User: What is the target, and where does the binder sit?

Advisor: The target is an AraC effector-binding domain-containing protein from Corynebacterium, possibly a single domain of it. The binder, a nanobody, covers a helix bearing aromatic and acidic side chains, neighboring strands and a proline-containing loop. All structures and binding effects here are computed predictions, not measurements.

User: The target sequence is: MTRDPITTSPAHIIVASRETVPVNRLQEYFDRAFTRAFEAVQSAGAQPAGPPRAYYFSPLTDVVDLAAGFPVAEEHAAAVEAAFPDLVHRIPESRVAVARHRGPYDQLGATWQEHTENVRQLGLQTGPVFWEEYVTMPTPEADPADMITDLYVTLA

The starting nanobody is: DVQLVESGGGLVQAGGSLRLSCAASGFKYKPLYMYWGRQAPGKGREWVSGINLDGSQTAYASSVKGRFTISRDNAKNTLYLQMNNLKPEDTALYYCVKPKHFRISLTDWDGTDYYWGQGTQVTVSS

Predicted structure:
């Protein structure tokens, strides 16, 4: 099994509102979280360094500790932090396992389950943090296989 | 309530151009994605184009790629579609479309997961 490569995620910055949210309010959270993060980045004179991301700091149970927003380049972090100190999160350098999900968002759970099982089959343990990177803009006519979300999990 | 109000449609000869606008309101947060759709007489709704929040990603149906350009002005909450080299096949009611939520399940695009405007008619004569 050579899918789900192991690599090093460099230390990086995410601009996001980190909140503990009941699972039945996640849609409302996402609706406001990306806008808030983008407005913070833009008002600090910066731009996103990549696609939107969601970081999970707890298992997905009745309540989720998460931060959804945008990465920014290190050179912009100080400006964003000066204006919006609560929105800047520093993600440490980590060894990660990476899986590419090709398909609709409602199938992400199945891909996560396969991803974590693949990590376990390698004799590795998952760490406490995992995130999704929403690589493609959803388009209703596109082949579902062209909808890409990359899944990252830290290794213990 | 979300309101999407399209304008700029009309009658144009083949090869001509039109610019559609959509005034969007009734949401607290600027949508991460916005779309144009259309419905020709006797046909289902068809996705035409999409754009992300900062315009860094755009996408087009193959039937309009190279002829249509989507853009947005977030300060004005307005979505645009520049339509060039129009063809009789482009005759349709054109709609501004917003997903209700970011993490929607992939579903039938003309179902309940999207807000659709009232539409603006584009008629291309040969």

Numbering runs sequentially along each chain, not by an antibody scheme. Is p.Leu32Val + p.Asp54Phe likely to make the binder stickier?

Advisor: No, likely less sticky than the starting design, which remains the current lead. In the binder's CDR1, Leu32 rests against target Phe34, whereas the shorter valine meets target Phe38. In CDR2, Asp54 touches target Phe38, but its phenylalanine replacement lies against target Gln47. Either change could be responsible.

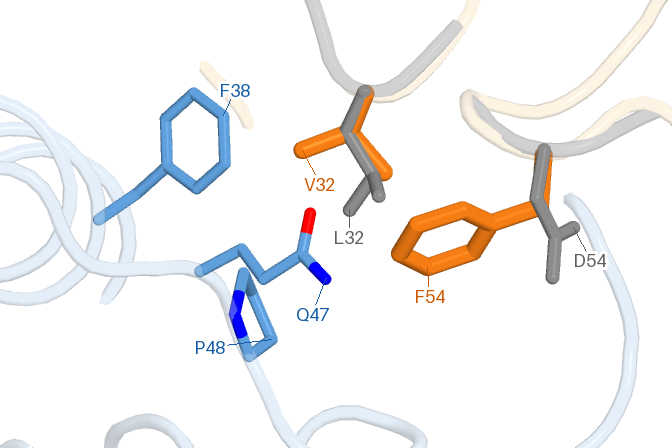
The p.Leu32Val + p.Asp54Phe changes near target Phe38, Gln47 and Pro48, with old side chains gray, new ones orange and target residues blue. These views use one predicted model apiece and draw its polar contacts as dashes; only those that persist from model to model count as bonds in the text.

User: Evaluate how p.Tyr29Phe + p.Tyr35Arg compares with the current lead.

Advisor: It probably underperforms by a wide margin. Binder Tyr29 lies along target Asp31, Arg32 and Thr35, while binder Tyr35 hydrogen-bonds to the backbone of target Pro138. The mutant loses a hydroxyl at one site and trades a ring for a charge at the other. It cannot be placed reliably, so its contacts are unknown.

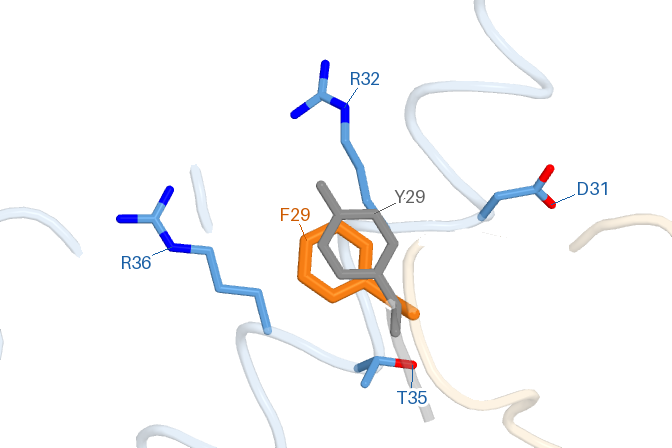
The p.Tyr29Phe change beside target Asp31, Arg32, Thr35 and Arg36.

User: Is p.Ser105Arg likely to strengthen binding?

Advisor: No, it is probably neutral. Ser105 in the binder's CDR3 has no stable partner. Arginine reaches target Tyr105, and binder Gln57 picks up target Met137, but these additions bring no evident benefit. Serine stays.

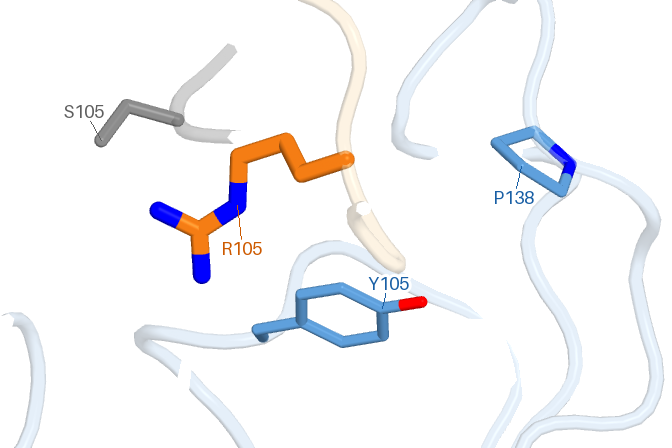
The p.Ser105Arg change with target Tyr105 and Pro138.

User: Would p.Tyr35Arg alone make the binder stickier?

Advisor: No, likely less sticky. Arginine preserves the hydrogen bond to the backbone of target Pro138, and binder Leu53 gains contact with target Phe70. Since the bond survives, tyrosine may offer something more, perhaps a rigid, uncharged ring that fits this target loop better.

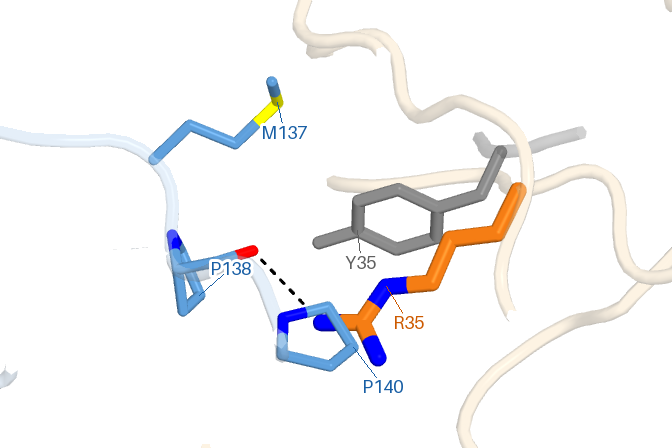
The p.Tyr35Arg change beside target Met137, Pro138 and Pro140.

User: How does p.Gly50Lys compare with the current lead?

Advisor: It probably performs far worse. Gly50 in the binder's CDR2 just grazes target Met137, and the lysine mutant has no dependable bound arrangement. A long, charged side chain may simply have no room where glycine sits.

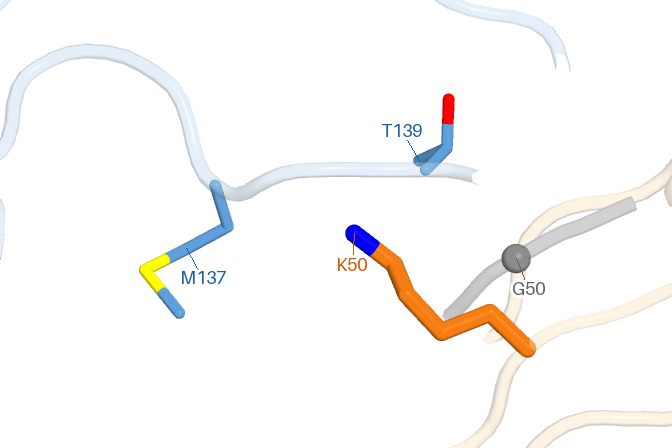
The p.Gly50Lys change near target Met137 and Thr139.

User: Is p.Asp54Phe alone likely to strengthen binding?

Advisor: Yes, likely, and this mutant becomes the current lead. Where aspartate touches only target Phe38, phenylalanine nestles among target Phe38, Val41, Pro48 and Phe70. Binder Lys30 and Asn74 also settle against target Phe38. This greasy patch plausibly prefers a ring to a carboxylate, which is costly to strip of water. The result also points to p.Leu32Val as the liability in the earlier pair.

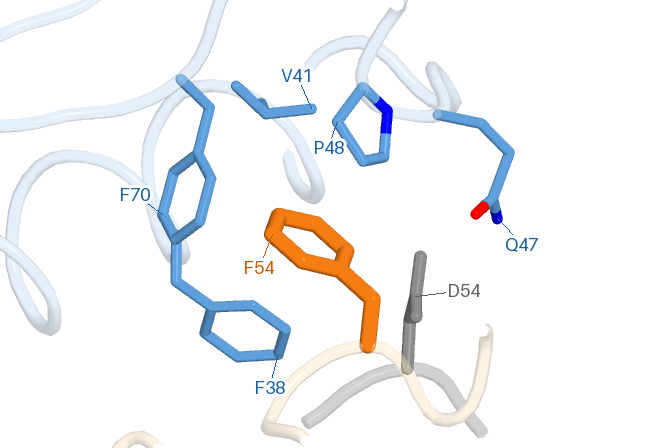
The p.Asp54Phe change among target Phe38, Val41, Gln47, Pro48 and Phe70.

User: Is p.Leu32Thr likely to make this new lead stickier?

Advisor: No, likely much less sticky. Binder Leu32 now touches target Phe34, Pro52 and Phe70, and with threonine no trustworthy placement emerges. Threonine and valine are both shorter than leucine and branch nearer the backbone, so reach and shape may matter here as well as hydrophobicity.

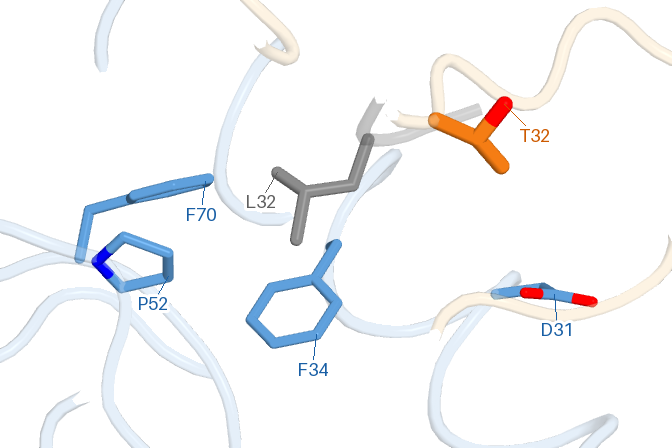
The p.Leu32Thr change with target Asp31, Phe34, Pro52 and Phe70.

User: Evaluate p.Phe54His + p.Phe102Trp against the current lead.

Advisor: It probably underperforms. Histidine keeps target Phe38 and hydrogen-bonds to target Gln47, but gives up target Val41, Pro48 and Phe70. In CDR3, tryptophan retains phenylalanine's contacts with target Phe30, Phe34 and Tyr134, adding target Tyr105 and a backbone hydrogen bond to target Asp31.

Elsewhere, binder Lys30 and His101 gain polar links, while binder Lys30, Leu32 and Asn74 lose packing against the hydrophobic patch. That trade may be unfavorable, though neither change is isolated.

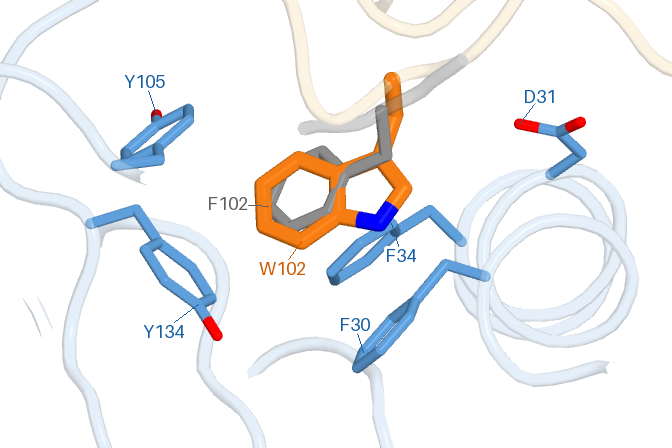
The p.Phe102Trp change among target Phe30, Asp31, Phe34, Tyr105 and Tyr134.

User: Is p.Phe102Asp + p.Leu106Ile likely to strengthen binding?

Advisor: Yes, likely, and both changes join the current lead. Binder Asp102 keeps target Phe34, loses target Phe30 and Tyr134, and hydrogen-bonds through its backbone to target Asp31, despite their like charges. Binder Leu106 touches target Pro138 and Met147, whereas isoleucine holds no consistent contact in this model.

Those contacts hardly explain the gain. Neighbors may benefit, since binder His101 now leans on target Asp31 and binder Arg103 on target Tyr134, but neither change can take sole credit.

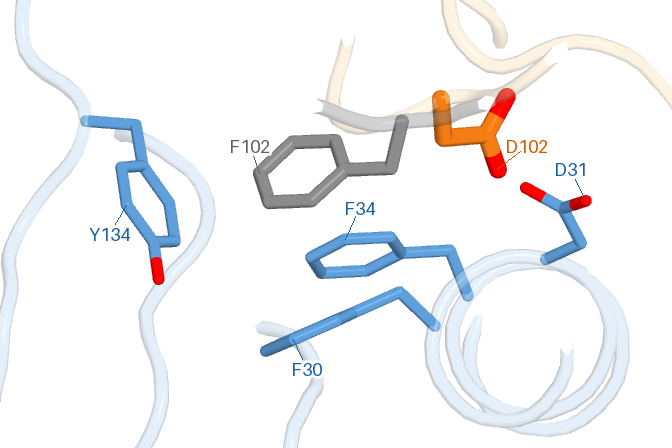
The p.Phe102Asp change near target Phe30, Asp31, Phe34 and Tyr134.

User: Would p.Tyr33Gly + p.Leu53Met make the binder stickier?

Advisor: No, likely far less sticky. Binder Tyr33 covers target Met137 and Pro138, and binder Leu53 meets target Phe38. The mutant's position on the target is uncertain. Deleting a ring that lies against proline is a plausible cost, although methionine could contribute too.

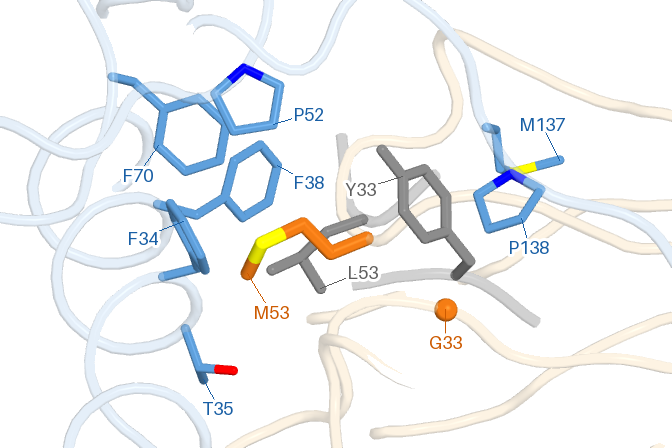
The p.Tyr33Gly + p.Leu53Met changes with target residues including Phe34, Phe38, Met137 and Pro138.

User: How does p.Ile104Gly fare against the current lead?

Advisor: It probably falls far short. Binder Ile104 only brushes target Tyr105, yet the glycine mutant finds no convincing placement. So slight a contact does not explain the loss. Glycine may leave CDR3 too flexible to hold its shape.

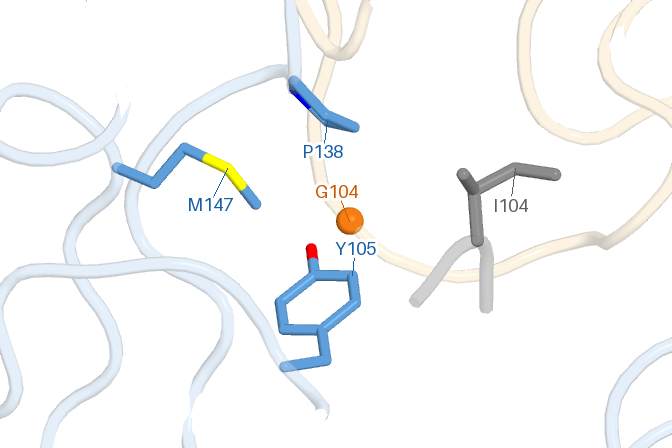
The p.Ile104Gly change near target Tyr105, Pro138 and Met147.

User: Is p.Tyr29Leu + p.Leu53Arg likely to strengthen binding?

Advisor: No, it probably weakens it greatly. Binder Leu29 keeps tyrosine's partners, target Asp31, Arg32 and Thr35. Binder Arg53 still touches target Phe38 and adds a hydrogen bond to target Thr35, while binder His101 gains one to target Gln27. However, binder Lys30 and Asn74 both leave target Phe38. A charge beside that patch may disturb it, or the missing tyrosine ring may matter.

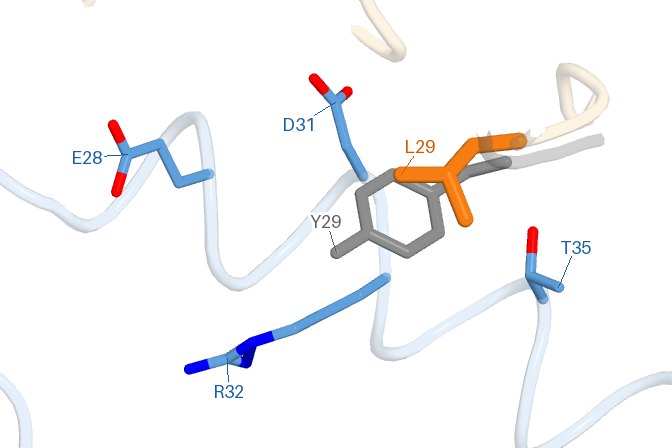
The p.Tyr29Leu change beside target Glu28, Asp31, Arg32 and Thr35.

User: Is p.Ile104Gly + p.Ser105Pro likely to make the binder stickier?

Advisor: Yes, likely stickier, and the pair enters the current lead. Both positions stay peripheral. Binder Gly104 skims target Gln27 as well as target Tyr105. Binder Ser105 grazes target Pro104, Tyr105 and Asp106, whereas proline lightly meets target Gln27. Binder His101 gains a hydrogen bond to that same glutamine.

Because the glycine alone fares so poorly, proline makes the difference in this setting. Its restricted backbone beside a permissive glycine may favor a useful turn. Proline without the glycine is untested.

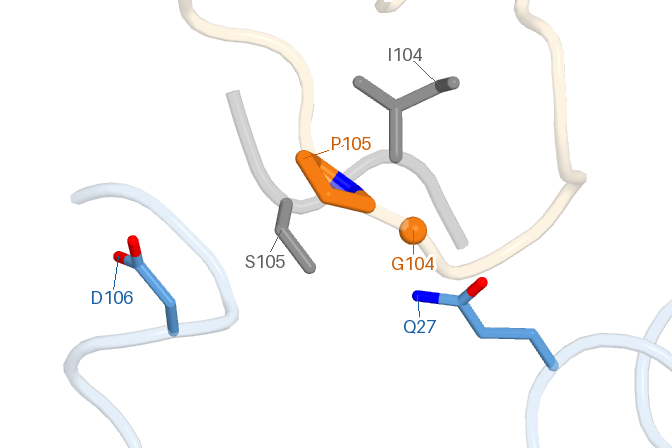
The p.Ile104Gly + p.Ser105Pro changes near target Gln27 and Asp106.

User: Evaluate p.Asp102Thr against the current lead.

Advisor: It probably underperforms. Threonine keeps aspartate's backbone hydrogen bond to target Asp31 and its packing against target Asp31 and Phe34. It even replaces the like-charge pairing with another hydrogen bond, so the contacts do not account for the result. Aspartate may suit the loop's shape better.

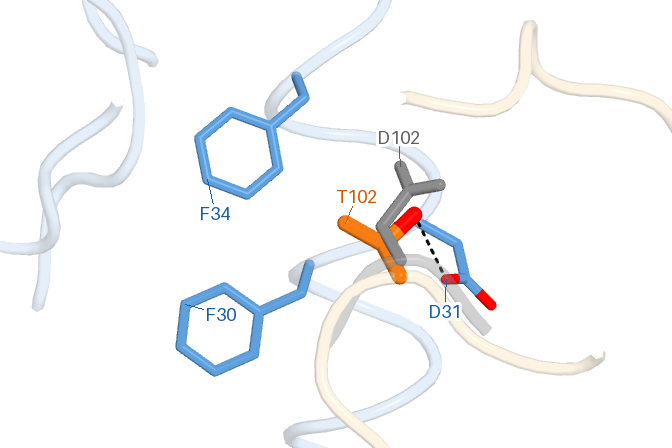
The p.Asp102Thr change beside target Phe30, Asp31 and Phe34.

User: Is p.Tyr33Glu + p.Gly50Tyr likely to strengthen binding?

Advisor: No, it probably weakens it sharply. Binder Glu33 hydrogen-bonds to target Thr136 instead of covering target Met137 and Pro138. Binder Tyr50 brushes target Thr136 and Pro138, where glycine grazes target Met137. The whole nanobody shifts, gaining a salt bridge from its Lys30 to target Glu39. Binder Tyr29 and Gln57 lose hydrogen bonds to target Glu28 and Val135, respectively, and binder Trp47 leaves target Glu141. Lost ring packing, added bulk or both could be responsible.

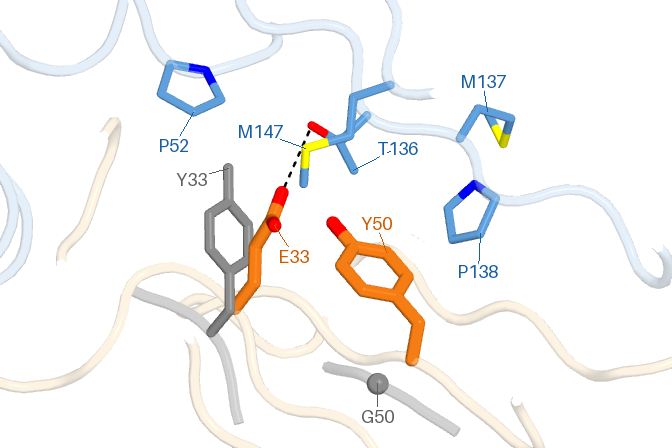
The p.Tyr33Glu + p.Gly50Tyr changes with target Pro52, Thr136, Met137, Pro138 and Met147.

User: Would p.Phe54Leu + p.Asp102Ile make the binder stickier?

Advisor: No, likely much less sticky. Leucine holds target Phe38 but no longer reaches target Val41, Pro48 or Phe70. Isoleucine preserves aspartate's backbone hydrogen bond and packing, without the charge. Binder Tyr29 loses target Glu28 and Asp31, and binder Lys30 loses target Phe38. Poorer filling of the patch and an altered CDR3 may both contribute.

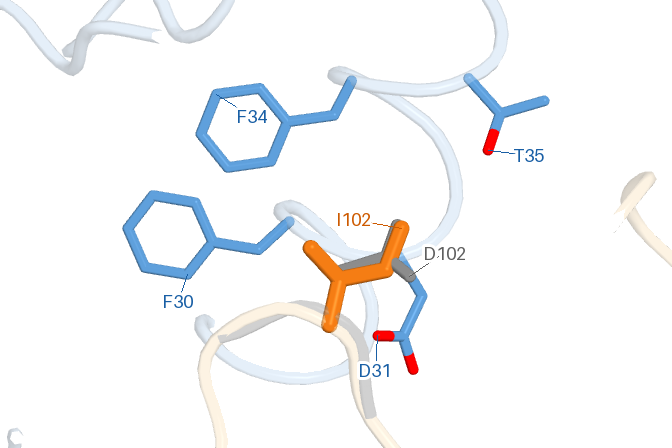
The p.Asp102Ile change near target Phe30, Asp31, Phe34 and Thr35.

User: Which design comes out best overall?

Advisor: The one carrying p.Asp54Phe + p.Phe102Asp + p.Ile104Gly + p.Ser105Pro + p.Leu106Ile. It is predicted to be far better than the start, with a confidently modeled interface in which binder Ile106 does touch target Pro138 and Met147.

Its sequence is: DVQLVESGGGLVQAGGSLRLSCAASGFKYKPLYMYWGRQAPGKGREWVSGINLFGSQTAYASSVKGRFTISRDNAKNTLYLQMNNLKPEDTALYYCVKPKHDRGPITDWDGTDYYWGQGTQVTVSS

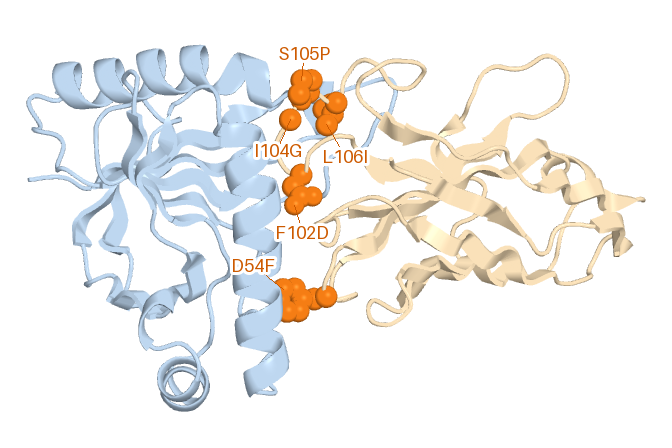
The whole final complex, with the target pale blue, the binder pale orange and side chains that differ from the start as orange spheres.

User: What does this target want from a binder?

Advisor: The predictions favor well-fitted hydrophobic side chains around target Phe34, Phe38 and Phe70. Binder Phe54 gives the clearest individual gain, alongside binder Leu32 and Leu53. Along the target loop from Met137 to Glu141, they favor keeping binder Tyr33 and Tyr35, with tiny Gly50 nearby. Binder Tyr29 lines the target helix. Binder Trp47, Trp109, His101 and Arg103 also carry contacts, the last forming a salt bridge with target Glu132, though none of these four is varied.

In the binder's CDR3, shape appears to count for more than added contacts. The models prefer Asp102 to threonine, and favor Gly104 when Pro105 accompanies it. They discourage short, branched residues at binder position 32, arginine at 35 and bulk at 50. Mutants that remove the ring at binder position 33 or replace Phe54 also fare poorly, though that evidence comes from paired changes. Above all, avoid assuming that a new hydrogen bond repays lost hydrophobic packing.